The target is a DNA-binding ferritin-like protein (Dps family) from Micromonosporaceae.

Target sequence: MGIQDIVEGKKQWRAHVARVKALPPDYQIVYKEMQKYLFKVGPIDLADGRLLPEIVDFFEEGVASGKGVLELIGKDVAAFCDDLIKDTRTYADVYQESISANPGTAEK

Starting nanobody, numbered sequentially along the chain: QVQLQESGGGLVQAGGSLRLSCAASGSISSYASAGWYRQAPGKQREFVAISRLKILDYAGSVKGRFTISRDNAKNTVYLQMNSLEPEDTAVYYCNVRRNGVDYWGQGTQVTVSA

A model of the two together, with the target as the first chain:
Amino acid sequence: MGIQDIVEGKKQWRAHVARVKALPPDYQIVYKEMQKYLFKVGPIDLADGRLLPEIVDFFEEGVASGKGVLELIGKDVAAFCDDLIKDTRTYADVYQESISANPGTAEK
Amino acid sequence: QVQLQESGGGLVQAGGSLRLSCAASGSISSYASAGWYRQAPGKQREFVAISRLKILDYAGSVKGRFTISRDNAKNTVYLQMNSLEPEDTAVYYCNVRRNGVDYWGQGTQVTVSA
């Protein structure tokens, strides 16, 4: 990974943050709650860097449709996130599977 | 930059089935907004089916007959079209949205004969 790749990654992150900041305040609050929850749960889908941008795409469409954020996702943010990631593994799941397959290598 | 290529269109008799495929040039997240639109001659392009954050939605006219699905390993989105009617005749376009930008394929013709 070269210096150009690091610069490009920071540019993409700043663009993502700018998209979030352009959302209405109620959407921004819920986005941050979702981000905090997803980081705590740790679904492996976070690793490809696409889950959070896809949430912003979904929110932008809701804004364009004139919906409030709770009308779009419901009142229970954690329940929405759980449903969103229900078919994916977490980092904890991957670690546990590694231990079960190779009990002597807990670092895997 | 996402390049999309549709396939699977053709001529089919009413009551028949077709499966459309949309292959993407790069990795597409399973959460990505990916869907199908269609345009008949002289009409505006209309929504058919979409998958957004793994939530599926369909136009009323195709609900129960069409099914959108994905094969994430192949970066491919499918549209299974059953019980086809002449009114389904159109050019079908694949759409993917990424970072607020819409990408479109060139379309595949579906013709349903009576």

All structures and changes in affinity described here are computational predictions that were not checked by measurement.

## Round 1: positions 97 and 99

Changing R to K at position 97 and N to S at position 99, both in CDR3, lowered predicted affinity. Like the arginine, K97 lay against target D57 and formed a salt bridge with target E61. S99, like the asparagine, only grazed the target. Such similar contacts did not explain the loss, and the starting design remained the current lead.

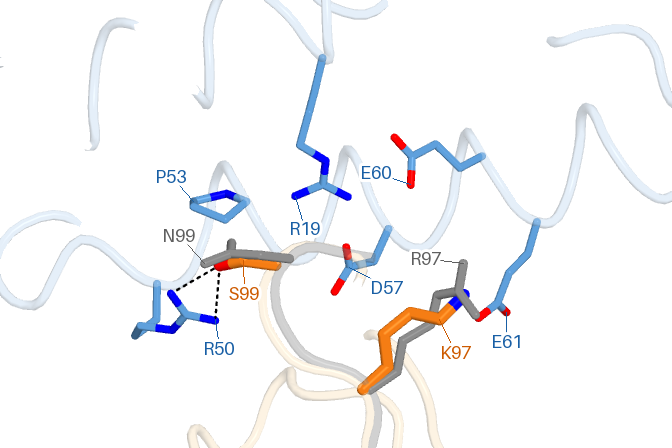
R to K at 97 and N to S at 99, with old side chains in gray, new ones in orange, and target R19, R50, P53, D57, E60 and E61 in blue. Dashes in these pictures mark polar contacts in a single prediction; only those that persist from model to model count as bonds in the text.

## Round 2: positions 53 and 98

With L to E at position 53 in CDR2 and R to E at position 98 in CDR3, predicted affinity was far lower. No reliable binding arrangement emerged. L53 had rested on target E54, I55, F58 and L84, where a carboxylate would probably meet both greasy surface and a like charge. That may have outweighed any benefit from reversing the charge of R98 near target R50. Both edits were dropped.

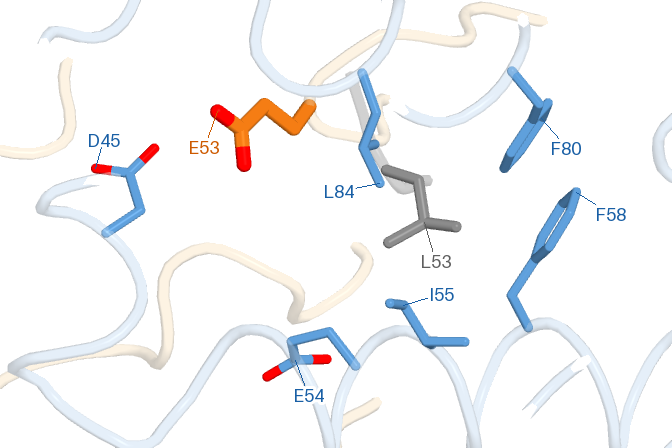
L to E at 53, overlaid on the earlier pose, near target E54, I55, F58 and L84.

## Round 3: positions 31 and 53

Y to F at position 31 in CDR1, together with L to P at position 53, left predicted affinity about level. The binder shifted. Lacking the hydroxyl, F31 lost the hydrogen bond to target D45 but lay against target L51, E54, I55 and L84. P53 touched target F58 and F80, while binder S33, I50 and R52 gained packing against target E61. Gains and losses may have cancelled, and neither edit was kept.

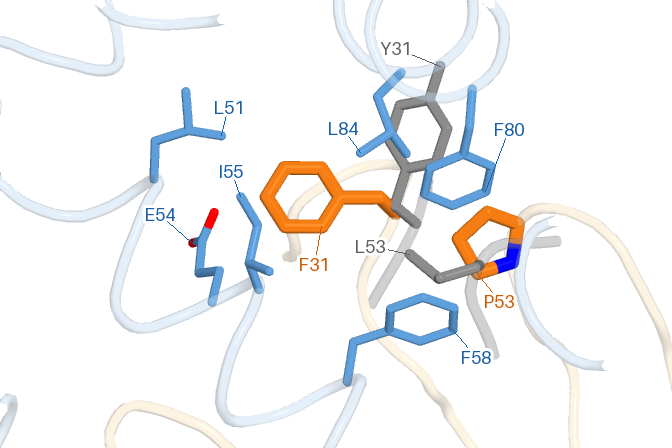
Y to F at 31 and L to P at 53, with the old binder overlaid on the new pose, near target L51, E54, I55, F58, F80 and L84.

## Round 4: positions 31 and 99

Pairing Y to F at position 31 with N to I at position 99 gave lower predicted affinity. The binder moved again, and this time F31 found no stable partner. A new backbone hydrogen bond from I99 to target D83 and contact between binder R52 and target L84 apparently did not make up for the tyrosine's interactions. The current lead stayed.

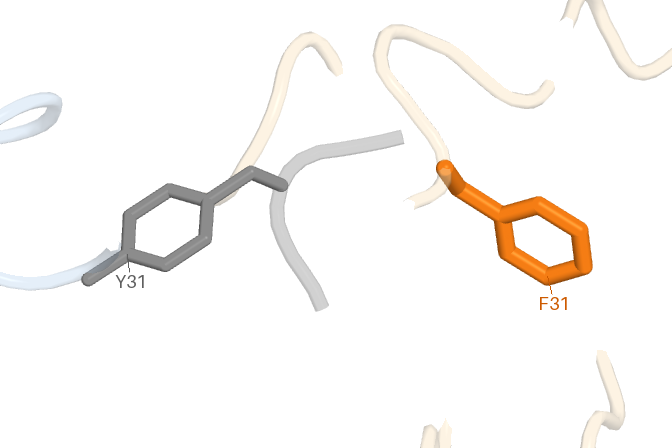
Y to F at 31, with the old binder overlaid on the new pose and no target residue near enough to draw.

## Round 5: positions 31 and 52

Predicted affinity fell steeply when Y to F at position 31 was combined with R to K at position 52 in CDR2. The complex could not be modelled with confidence. R52 had lain on target F58 and paired with target E61. Lysine keeps the charge but lacks the flat guanidinium group, which may have mattered with the hydrogen bond from Y31 also gone. The pair was discarded.

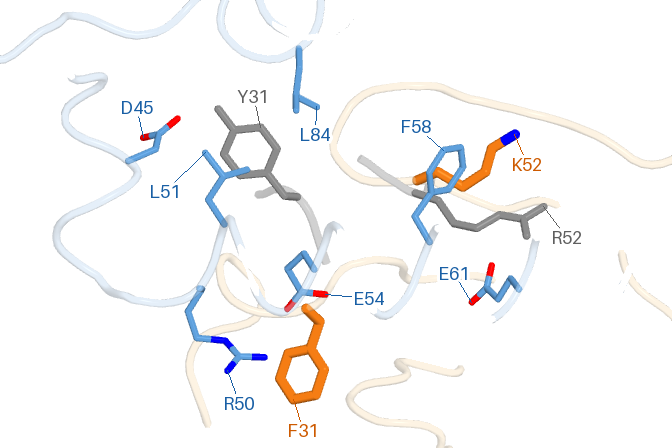
Y to F at 31 and R to K at 52, overlaid on the earlier pose, near target D45, L51, E54, F58 and E61.

## Round 6: positions 33 and 52

S to V at position 33 in CDR1 and R to F at position 52 raised predicted affinity. Where serine had hardly reached the target, V33 sat against target D57, F58 and E61. In a shifted pose, F52 gave up the arginine's salt bridge and covered target E54, I55, F58 and L84, largely taking over from binder L53.

The framework joined in, with binder Y37 hydrogen bonding to target E61 and binder F47 resting on target S65. Burying the hydrophobic face of the target's helices plausibly drove the gain, though neither edit was tested alone. This variant became the current lead.

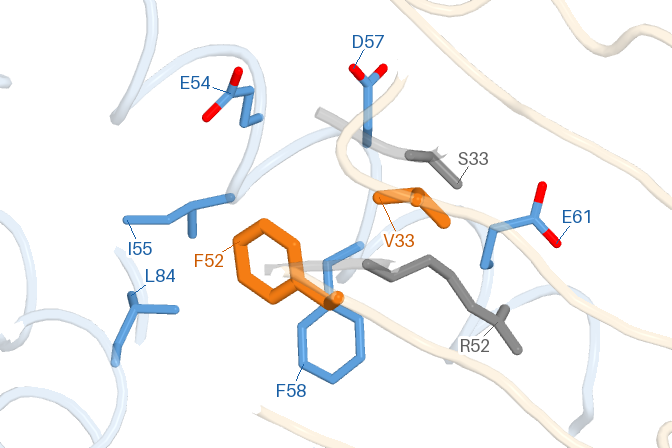
R to F at 52 and S to V at 33, beside target E54, I55, D57, F58, E61 and L84.

## Round 7: positions 29 and 31

The CDR1 edits S to I at position 29 and Y to N at position 31 brought predicted affinity down. In the current lead, S29 only brushed target R50 and Y31 no longer held a stable contact. I29 found no partner, while N31 touched target E54. The cost may have arisen elsewhere, since binder A32 left target E54 and binder R97 lost its salt bridges to target D57 and E61. Neither edit was retained.

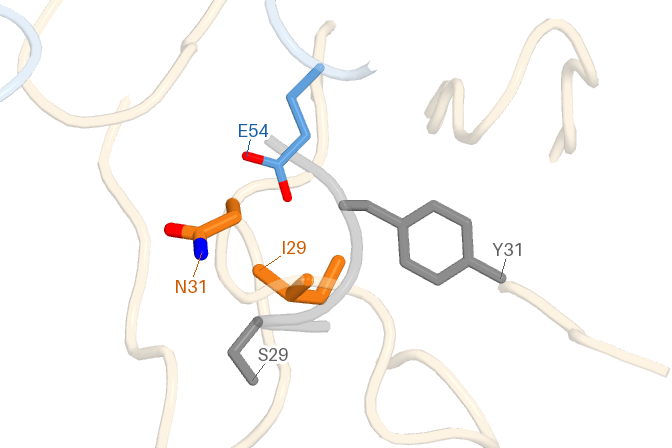
Y to N at 31 and S to I at 29, with the old binder overlaid on the new pose, near target E54.

## Round 8: position 98

On its own, R to N at position 98 lowered predicted affinity. It removed a positive charge near target R50, which might have been expected to help, but N98 only skimmed target E54 and D57. Binder Y31 regained target D45 and L51, while binder A32 lost target E54. These contacts offered no clear explanation, although a positive charge may suit this acidic surface overall. R98 stayed.

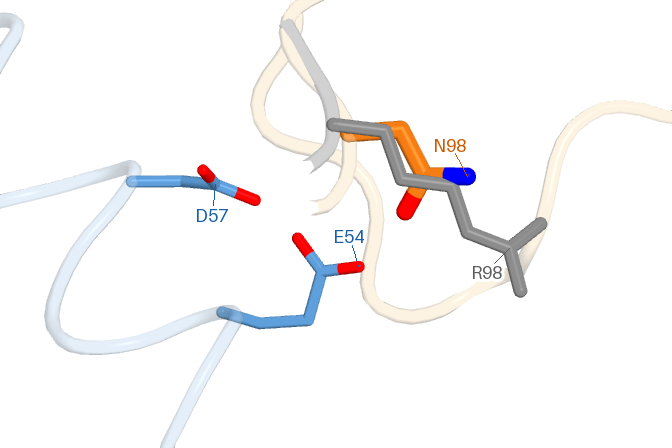
R to N at 98, near target E54 and D57.

## Round 9: positions 55 and 100

Predicted affinity was much lower after I to W at position 55 in CDR2 and G to H at position 100 in CDR3. No dependable pose was found. I55 had fitted against target F80 and D83, and the backbone of G100 had hydrogen bonded to target D57. Tryptophan may have been too bulky, or the loop may have needed glycine's flexibility. Both edits were rejected.

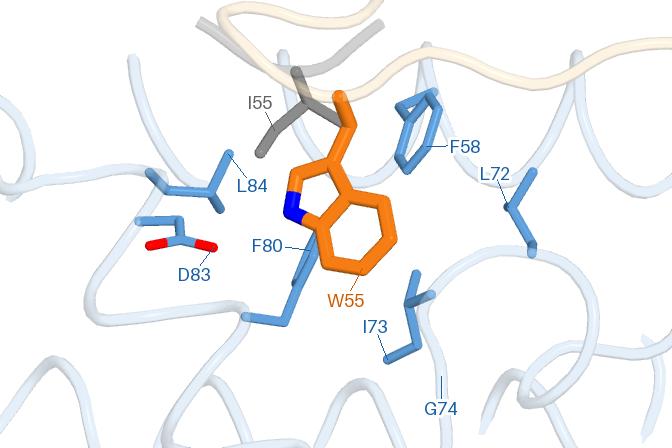
I to W at 55, near target F58, L72, F80, D83 and L84.

## Round 10: position 57

D to E at position 57 in CDR2 made little difference to predicted affinity. The aspartate had formed a salt bridge with target K67, whereas the longer glutamate lost it and only grazed target F58 and L72. That charge pair therefore seemed to contribute little. The current lead was unchanged.

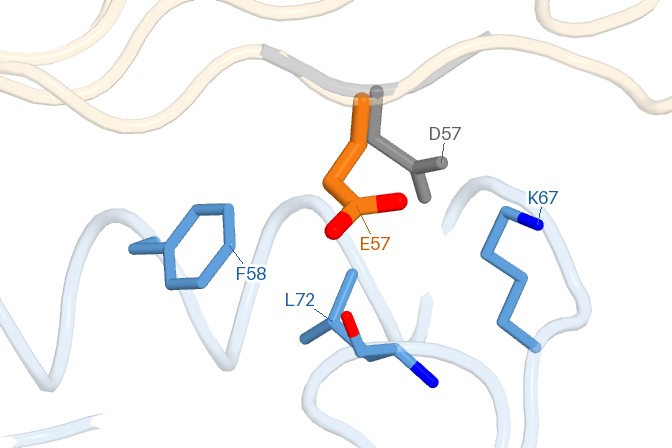
D to E at binder position 57, near target F58, K67 and L72.

## Round 11: positions 50 and 53

Two CDR2 edits, I to F at position 50 and L to K at position 53, gave higher predicted affinity. F50 kept the isoleucine's contacts with target F58 and E61 and extended to target L72. K53 still lay against target L84 and added a salt bridge to target E54.

With F52 covering the hydrophobic patch, position 53 now sat at its edge, where lysine could plausibly use both its aliphatic stem and its charge. Binder I55 also gained target F58 while losing target D83. Both edits were carried forward.

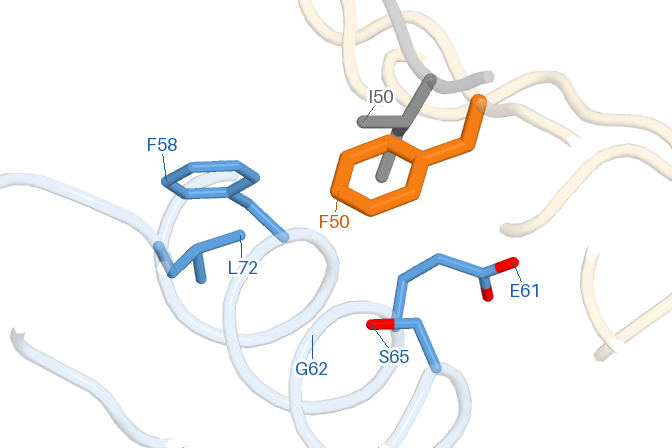
I to F at 50, beside target F58, E61, G62, S65 and L72.

## Round 12: positions 52 and 100

F to Y at position 52, made with G to L at position 100, sharply lowered predicted affinity. Y52 stayed on target E54, F58 and L84 but lost target I55, perhaps because its hydroxyl suited that nonpolar spot poorly. L100 touched target R19 but lacked the glycine's backbone hydrogen bond to target D57. Binder Y58 also lost its backbone bond to target K67. Either edit could have been responsible, and neither was kept.

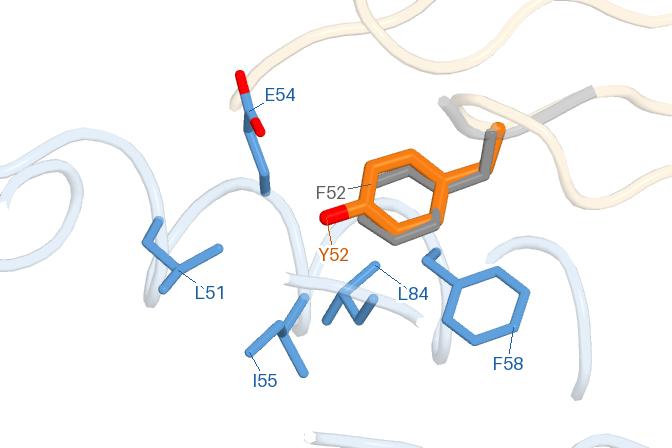
F to Y at 52, near target L51, E54, I55, F58 and L84.

## Round 13: positions 99 and 100

With N to E at position 99 and G to K at position 100, predicted affinity was far lower. E99 kept a backbone bond to target D57 but lost the asparagine's hydrogen bond to target R19. K100 lay against that arginine, a like charge, and no longer bonded to target D57. Binder R97 traded its salt bridge to target D57 for one to target E61. The pattern suggested that this turn needed glycine, though that edit was not isolated. The current lead stood.

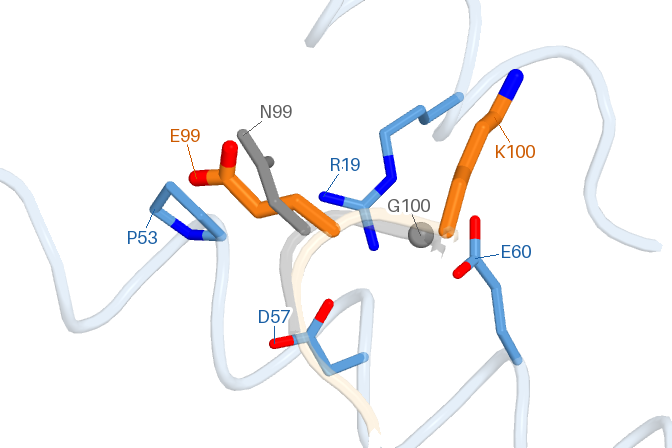
N to E at 99 and G to K at 100, near target R19, P53, D57 and E60.

## Round 14: positions 33 and 99

V to L at position 33 and N to Y at position 99 resulted in lower predicted affinity. Although larger than valine, L33 lost target F58. Y99 kept the backbone bond to target D57 but exchanged the hydrogen bond with target R19 for packing on target P53. Binder I55 also left target F58, and binder D57 and Y58 lost contacts with target K67, suggesting that the larger residues disturbed the overall fit. Both were set aside.

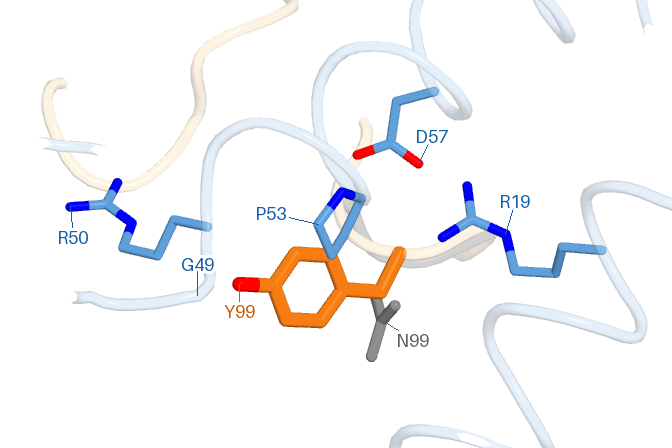
N to Y at 99, near target R19, R50, P53 and D57.

## Round 15: position 57

Predicted affinity rose with D to Q at position 57. Glutamine gave up the salt bridge to target K67 but lay against target K67 and L72 and hydrogen bonded to the backbone of L72. Glutamate, of similar length, had not helped in an earlier lead, so the neutral amide and its ability to donate a hydrogen bond probably mattered. Binder F47 gained target K67, binder F50 gained target S65, and binder N95 bonded to target E61. The edit entered the current lead.

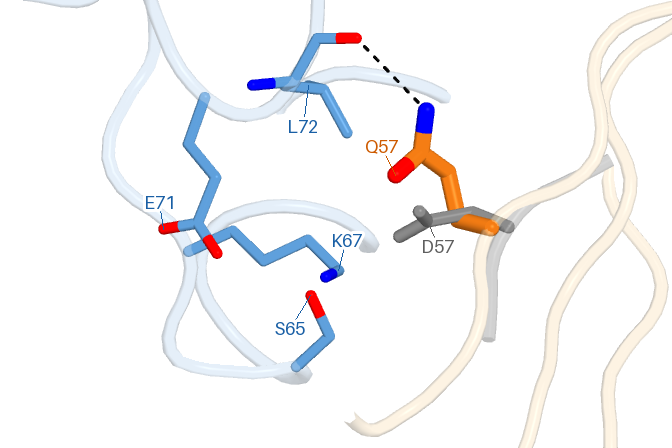
D to Q at binder position 57, beside target S65, K67, E71 and L72.

## Round 16: position 50

Reverting F to I at position 50 lowered predicted affinity. Isoleucine still touched target F58 and E61 but fell short of target G62, S65 and L72. Binder I55 lost target F58, and binder Q57 and Y58 lost contacts with target K67. This single edit supported a contribution from the ring itself, probably through filling that space and steadying its neighbours. F50 was retained.

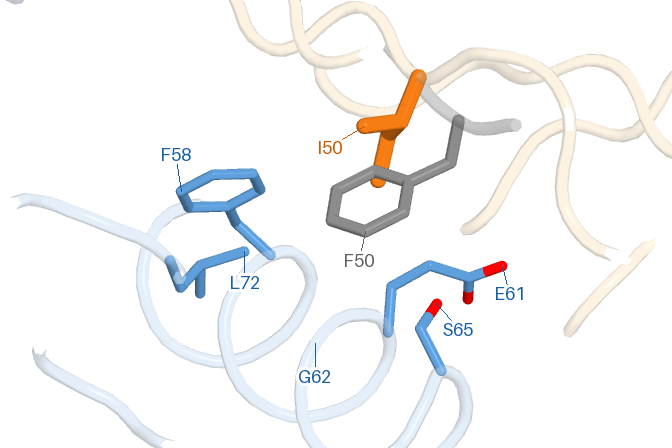
F to I at 50, near target F58, E61, G62, S65 and L72.

## What the target wants

The best design came from round 15 and carried V33, F50, F52, K53 and Q57. Its modelled interface was confident, and its predicted affinity was far higher than that of the starting nanobody.

Final sequence: QVQLQESGGGLVQAGGSLRLSCAASGSISSYAVAGWYRQAPGKQREFVAFSFKKILQYAGSVKGRFTISRDNAKNTVYLQMNSLEPEDTAVYYCNVRRNGVDYWGQGTQVTVSA

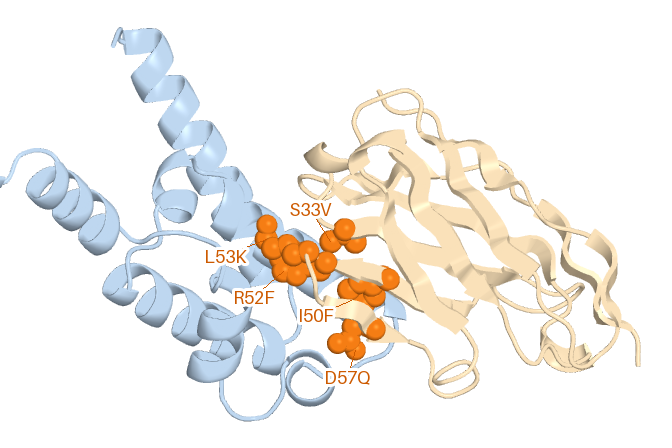
The final complex, with the target in pale blue, the binder in pale orange and the side chains changed from the start as orange spheres.

The predictions favored hydrophobic coverage of target F58 and its neighbours I55, L72, F80 and L84. On the binder, this meant phenylalanine at 50 and 52, a compact valine at 33 and isoleucine at 55. Around that core they favored matched polar groups: binder K53 for target E54, K54 for target D87, R97 for target E60, Y37 and N95 for target E61, and a neutral Q57 for the backbone of target L72. The backbones of binder N99 and G100 held target D57. The preferences for F50 and Q57 were best supported, since single edits tested them.

The predictions argued against shrinking binder position 50, and against swapping R98 for asparagine merely to remove an apparent repulsion. On evidence from paired edits only, they also disfavored replacing N99 or G100, enlarging positions 33 or 55, putting lysine or tyrosine at 52, and placing an acid at 53.